Designing a minibinder against a DUF7668 domain

A surface that mixes acidic, basic and nonpolar side chains poses an awkward chemical problem: a binder must cover the nonpolar parts without leaving nearby charges stripped of water and unpaired. This site on the DUF7668 domain-containing protein from Myxococcota presented such a surface to a helical minibinder of 68 residues. All structures and outcomes here were computed, with designs judged by predicted interface scores and not by measured affinity.

Target sequence: MDVKLMGQVRRLIEDLAAGRYAAIAADGRAGRLTEAELRTAVEQYGRTLVPMPSDGERLVAIHEQTSQPDAVTLDVPLWTREEGRSDLTLSVTAIKQGEAYTVEVDDLHVL

Starting binder sequence: MTVEEAKELFRRIVYLDREEYKKLYYEIINALQELLGLDFRDALAYLKKEEPEAYKKRAEYRRRRLEQ

Predicted structure:
Amino acid sequence: MDVKLMGQVRRLIEDLAAGRYAAIAADGRAGRLTEAELRTAVEQYGRTLVPMPSDGERLVAIHEQTSQPDAVTLDVPLWTREEGRSDLTLSVTAIKQGEAYTVEVDDLHVL
Amino acid sequence: MTVEEAKELFRRIVYLDREEYKKLYYEIINALQELLGLDFRDALAYLKKEEPEAYKKRAEYRRRRLEQ
């Protein structure tokens, strides 16, 4: 996986773990979710999100479910203080724009 | 398959193991995309709006298995 893309994913998870939902929504990373929907999805799970550990990157899967030619979908397992690797999973659409990536949340969902 | 059949299938898979559930879940989302003319994200939103209890049952099921 591209280092810049993984960096964007890690930053998104750090913001989620810190409860910075307004920032995620303000810069477009919430995709089609509102700040309130994003907050609800995280808080209803009822566990404490933590940053992805250094070896957690190998669990991120690329998923070919987007109709956009410059985009990929990522399945990103989340991690919690209480569980370690959680069943809560972040679906992310990643779009390459020039040399950079933008990321948008599709969904938070228990798999 | 019809939209109602896709939703019924979703309600039936909530107790499957993670890998079986994941495979069928995304097949259901893809089916809804075709049936309703929705992109991936809108199909996700549709199913969450239409089947909130199934999502809740899935989450409760996985939580109980982790506690055992």

Each trial made one replacement in the running best. Target residues are marked as such, and all others belong to the binder.

1. Leu66Phe was predicted to be advantageous and was carried forward. In the loop after helix 4, leucine had only grazed target Glu83 and Asp87, whereas phenylalanine rested against target Glu83. The ring may have offered more surface, although this small change in contact was a weak explanation.

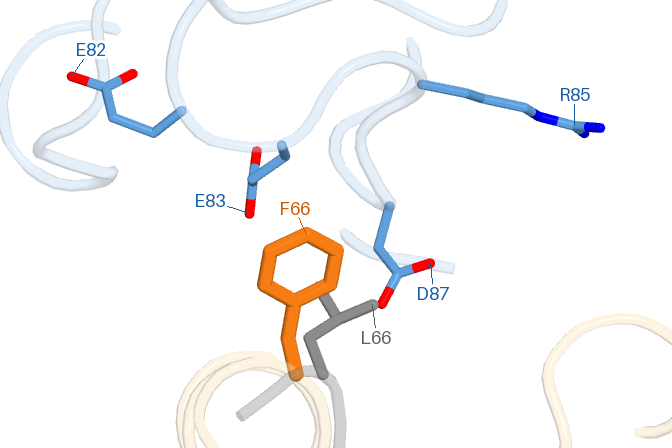
Leu66Phe near target Glu83 and Asp87, with the old side chain gray, the new one orange and target residues blue. Here and below, any dashes link polar atoms that lie close in one sampled model; some don't hold up in repeat predictions, and the text doesn't count them.

2. Arg63Tyr, in helix 4, was inferior to the running best by the score. Tyrosine replaced a like-charge pairing with target Arg47 by a hydrogen bond, but gave up arginine's hydrogen bond to the backbone of target Tyr45. That backbone contact may have mattered more than the repulsion.

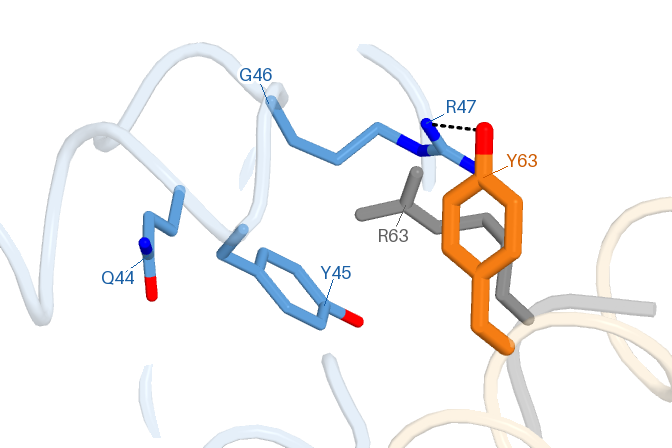
Arg63Tyr with target Gln44, Tyr45 and Arg47.

3. Leu9Ile was predicted to be tolerated, but was not kept. Neither isomer made steady contact with the target from helix 1, which probably explained the lack of change.

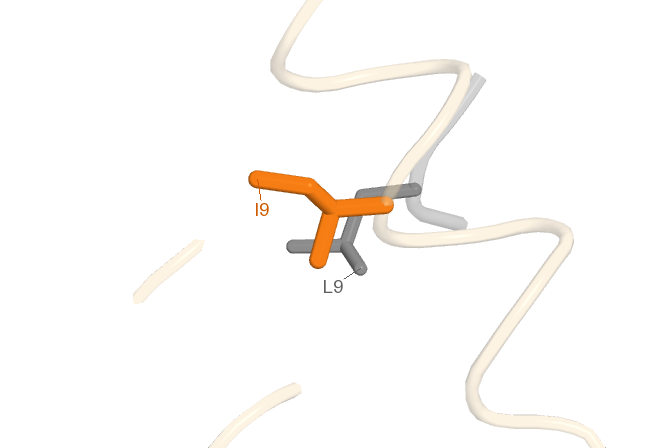
Leu9Ile, with no target residue close enough to be drawn.

4. With Phe40Tyr, in helix 3, computed binding went up, and the replacement joined the running best. Phenylalanine had touched target Thr73 and Asp106. Tyrosine lay against target His63, Thr73 and Asp75 and hydrogen-bonded to that aspartate. Adding a donor while keeping the ring plausibly suited these polar strands. Helix 2 contacts also shifted, as Tyr26 reached target His63 and Tyr21 left target His109.

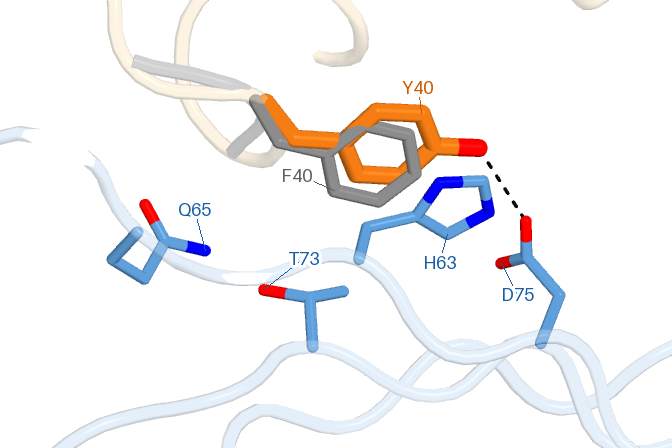
Phe40Tyr with target His63, Thr73 and Asp75, the old binder laid onto the new pose.

5. Arg41Gln lowered predicted affinity. From helix 3, arginine had formed salt bridges with target Glu104 and Asp106 and a hydrogen bond with target Thr93. Glutamine still touched target Arg32 and hydrogen-bonded to target Asp106, but apparently lacked the reach and charge to sustain the network.

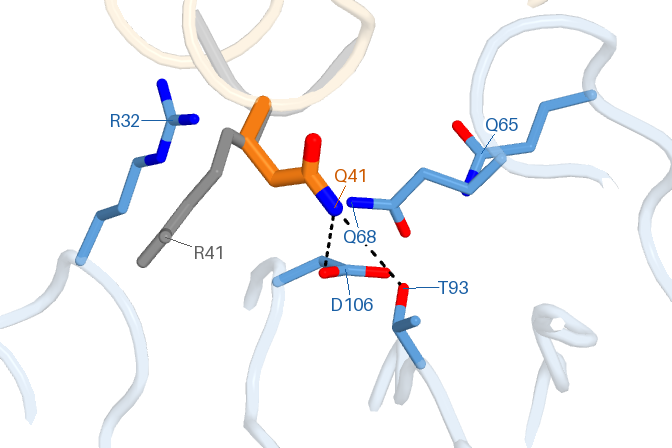
Arg41Gln with target Arg32, Thr93 and Asp106, the old binder laid onto the new pose.

6. Tyr40Arg was predicted to be damaging. Arginine stayed against target Thr73 and made a salt bridge with target Asp75, but lost tyrosine's packing against target His63 and Asp75. A complementary charge seemed a poor substitute for the fit of the ring.

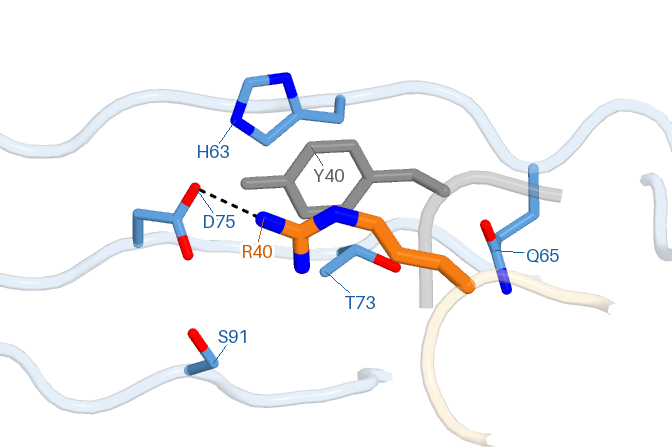
Tyr40Arg among target His63, Thr73 and Asp75.

7. Phe66Glu left computed binding about the same, and phenylalanine stayed. Packing against target Glu83 gave way to a negative charge near target Glu83 and Asp87. These contacts did not explain the absence of a penalty, though water may have screened the charges at this loop.

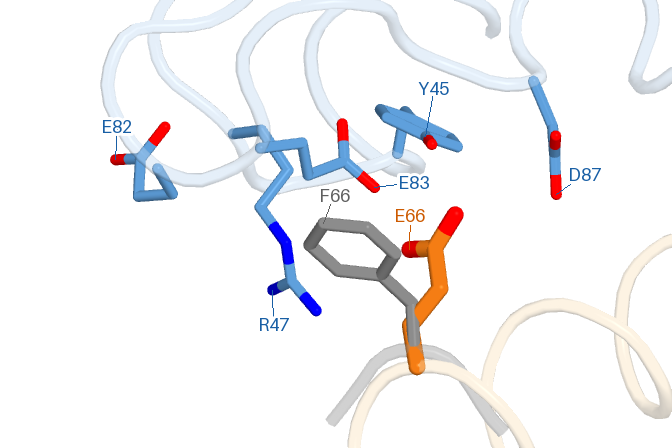
Phe66Glu near target Glu82, Glu83 and Asp87.

8. Arg58Leu, in helix 4, was inferior by the score. Leucine settled against target Val110 and Leu111, but its side chain could not reproduce arginine's hydrogen bond to the backbone of target Leu111. Even beside nonpolar residues, a donor for the backbone appeared to be worth more than added packing.

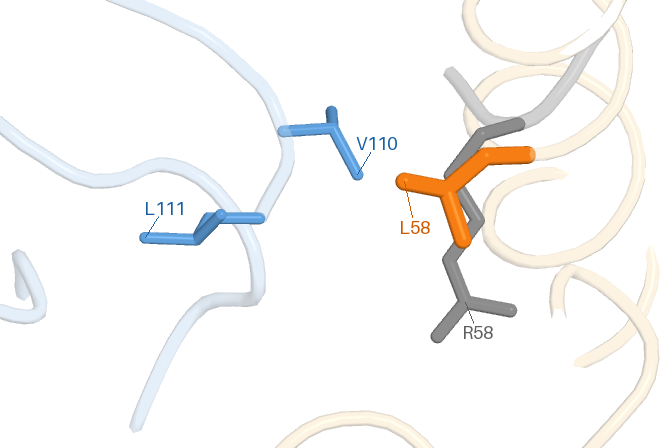
Arg58Leu beside target Val110 and Leu111.

9. After Arg41Lys, predicted affinity was lower. Lysine still touched target Thr93 and Asp106, but lost the hydrogen bond to the former and the salt bridges to target Glu104 and Asp106. Positive charge alone was therefore insufficient, suggesting a need for arginine's broad guanidinium group, which can donate hydrogen bonds in several directions.

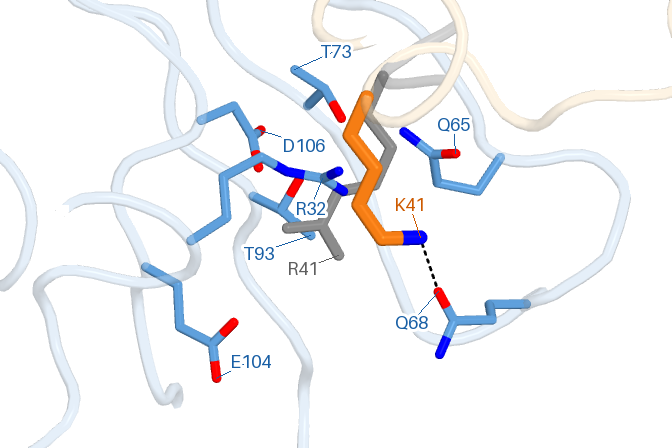
Arg41Lys with target Thr93, Glu104 and Asp106.

10. Ala59Phe was superior by the score and entered the running best. From helix 4, alanine had reached only target Val110, while phenylalanine also met target Gln44 and Tyr45. The ring probably filled spare room between a target helix and strand. Elsewhere, Leu44, Tyr55 and Arg58 gained packing along that strand.

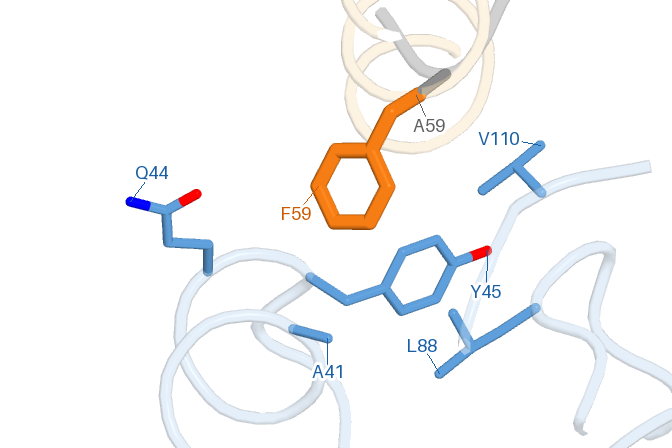
Ala59Phe among target Gln44, Tyr45 and Val110.

11. Phe66Leu was predicted to be tolerated, with no clear change, so the running best kept phenylalanine. Either residue now lay against target Glu83. The advantage seen in the first trial was no longer evident, a reminder that a replacement's value can depend on the rest of the design.

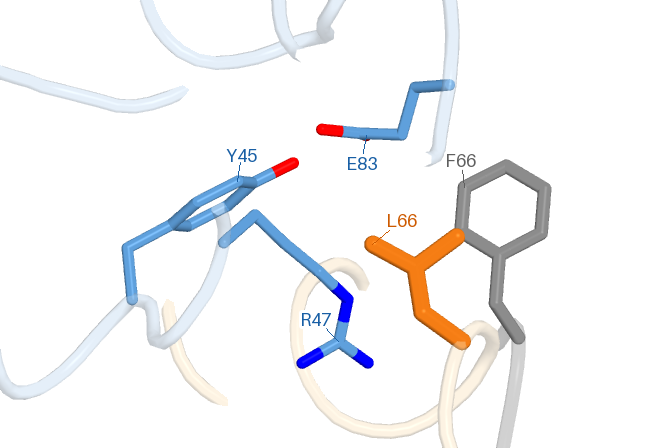
Phe66Leu near target Tyr45, Arg47 and Glu83.

12. With Asp42Ile, in helix 3, computed binding went down. Aspartate had formed a salt bridge with target Arg32, which isoleucine scarcely reached, and neighbouring Arg41 also lost its packing and backbone hydrogen bond there. The carboxylate may have held that target arginine in position against the binder.

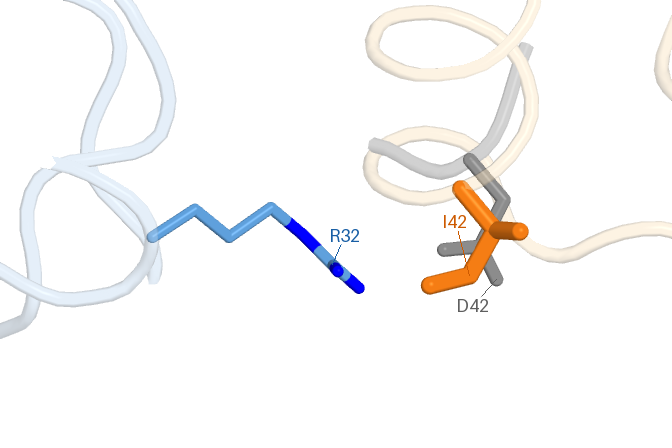
Asp42Ile beside target Arg32.

13. Phe59Arg gave a lower predicted affinity. Arginine retained contact with target Val110 and hydrogen-bonded to target Gln44, but lost the ring's packing against target Gln44 and Tyr45. Since both alanine and arginine fell short of phenylalanine, this spot seemed to favor nonpolar bulk over size alone.

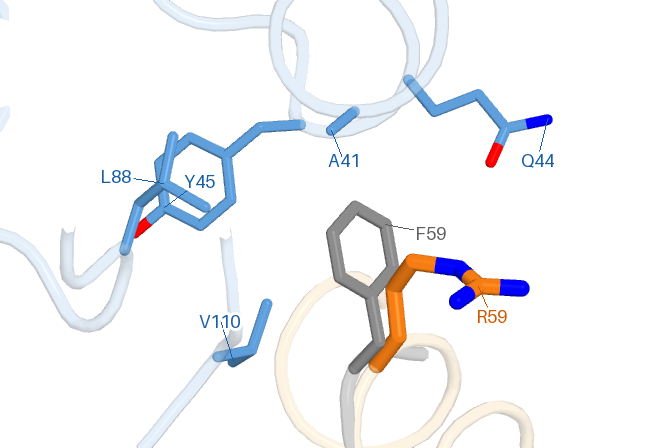
Phe59Arg with target Gln44, Tyr45 and Val110.

14. Arg41Trp was predicted to be severely damaging. The indole leaned on target Arg32, Asp106 and Asp107, but the salt bridges to target Glu104 and Asp106 and the hydrogen bond to target Thr93 disappeared. Covering carboxylates with a bulky, uncharged ring probably compounded the loss of arginine's network.

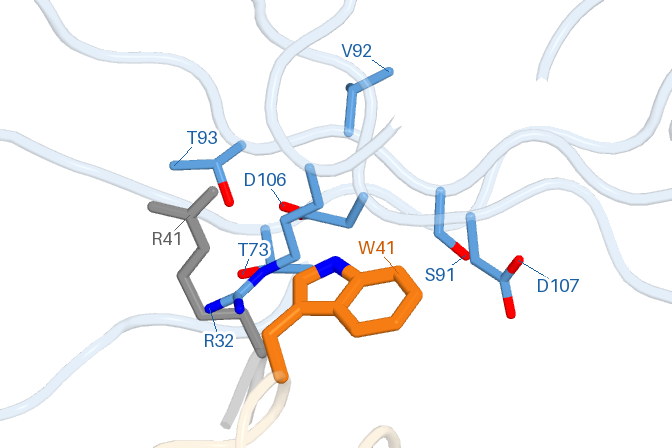
Arg41Trp among target Arg32, Thr93, Asp106 and Asp107.

15. Arg18Asp, in helix 2, was far inferior by the score. Arginine had lain against target Arg85 and formed a salt bridge with target Asp87. Aspartate lost these contacts and brought a like charge near that acid, so attraction presumably became repulsion.

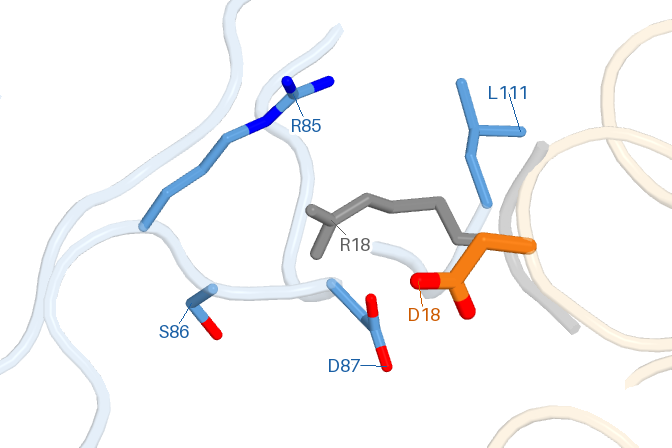
Arg18Asp near target Arg85, Asp87 and Leu111.

16. Asp39Gln sent computed binding down. In the loop before helix 3, aspartate had touched target Gln65 and hydrogen-bonded to the backbone of target Thr66 and Ser67, as well as to the serine side chain. Glutamine kept only the side-chain bond. A short carboxylate likely fitted the backbone of this target loop better than a longer amide.

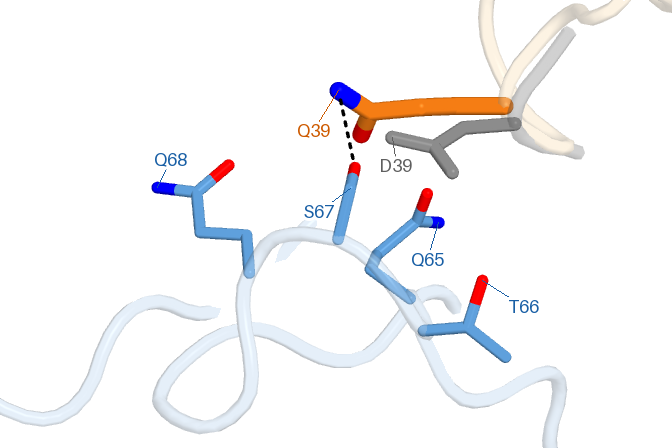
Asp39Gln beside target Gln65, Thr66 and Ser67.

17. Arg62Thr, in helix 4, was predicted to be damaging. Threonine preserved contact with target Asp87 and Val110 but not the salt bridge to the aspartate, suggesting that the charge pair contributed beyond packing.

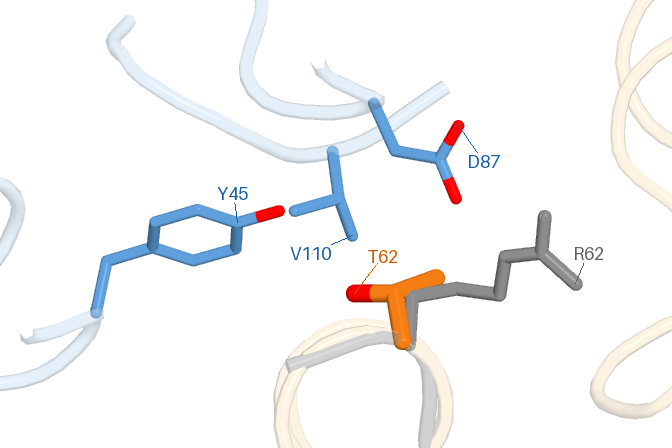
Arg62Thr with target Tyr45, Asp87 and Val110.

The overall best design emerged in trial 10 and carried Phe40Tyr, Ala59Phe and Leu66Phe. It was far superior to the start by the score, and its interface was predicted with confidence.

Final binder sequence: MTVEEAKELFRRIVYLDREEYKKLYYEIINALQELLGLDYRDALAYLKKEEPEAYKKRFEYRRRRFEQ

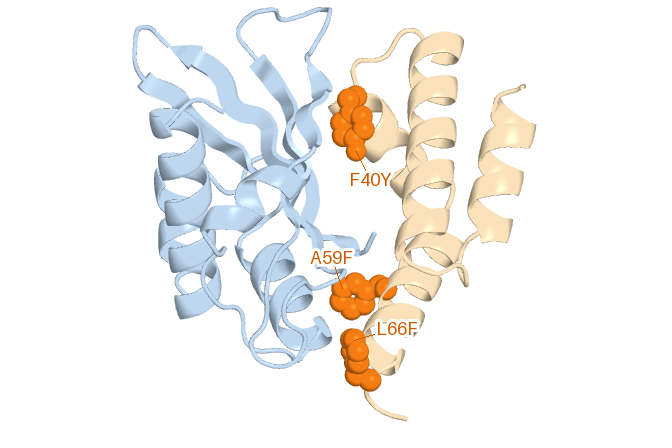
The final complex, with the target pale blue, the binder pale orange and side chains that differ from the start as orange spheres.

Around helix 3, the predictions favored closely matched polar groups: Asp39 for the backbone of target Thr66 and Ser67, a hydroxyl-bearing ring at position 40 for target His63 and Asp75, Arg41 for target Thr93, Glu104 and Asp106, and Asp42 for target Arg32. On helices 2 and 4, they favored Arg18 and Arg62 paired with target Asp87, Arg58 and Arg63 bonded to the target backbone, and a nonpolar ring at position 59 against target Gln44, Tyr45 and Val110. Position 66 was more permissive, and position 9 lay outside the interface.

The predictions disfavored trading salt bridges or backbone hydrogen bonds for nonpolar contact, and exchanging the rings at positions 40 and 59 for arginine. Even lysine did not stand in for Arg41. The choices most to be avoided were tryptophan at position 41 and aspartate at position 18, which brought the largest predicted losses.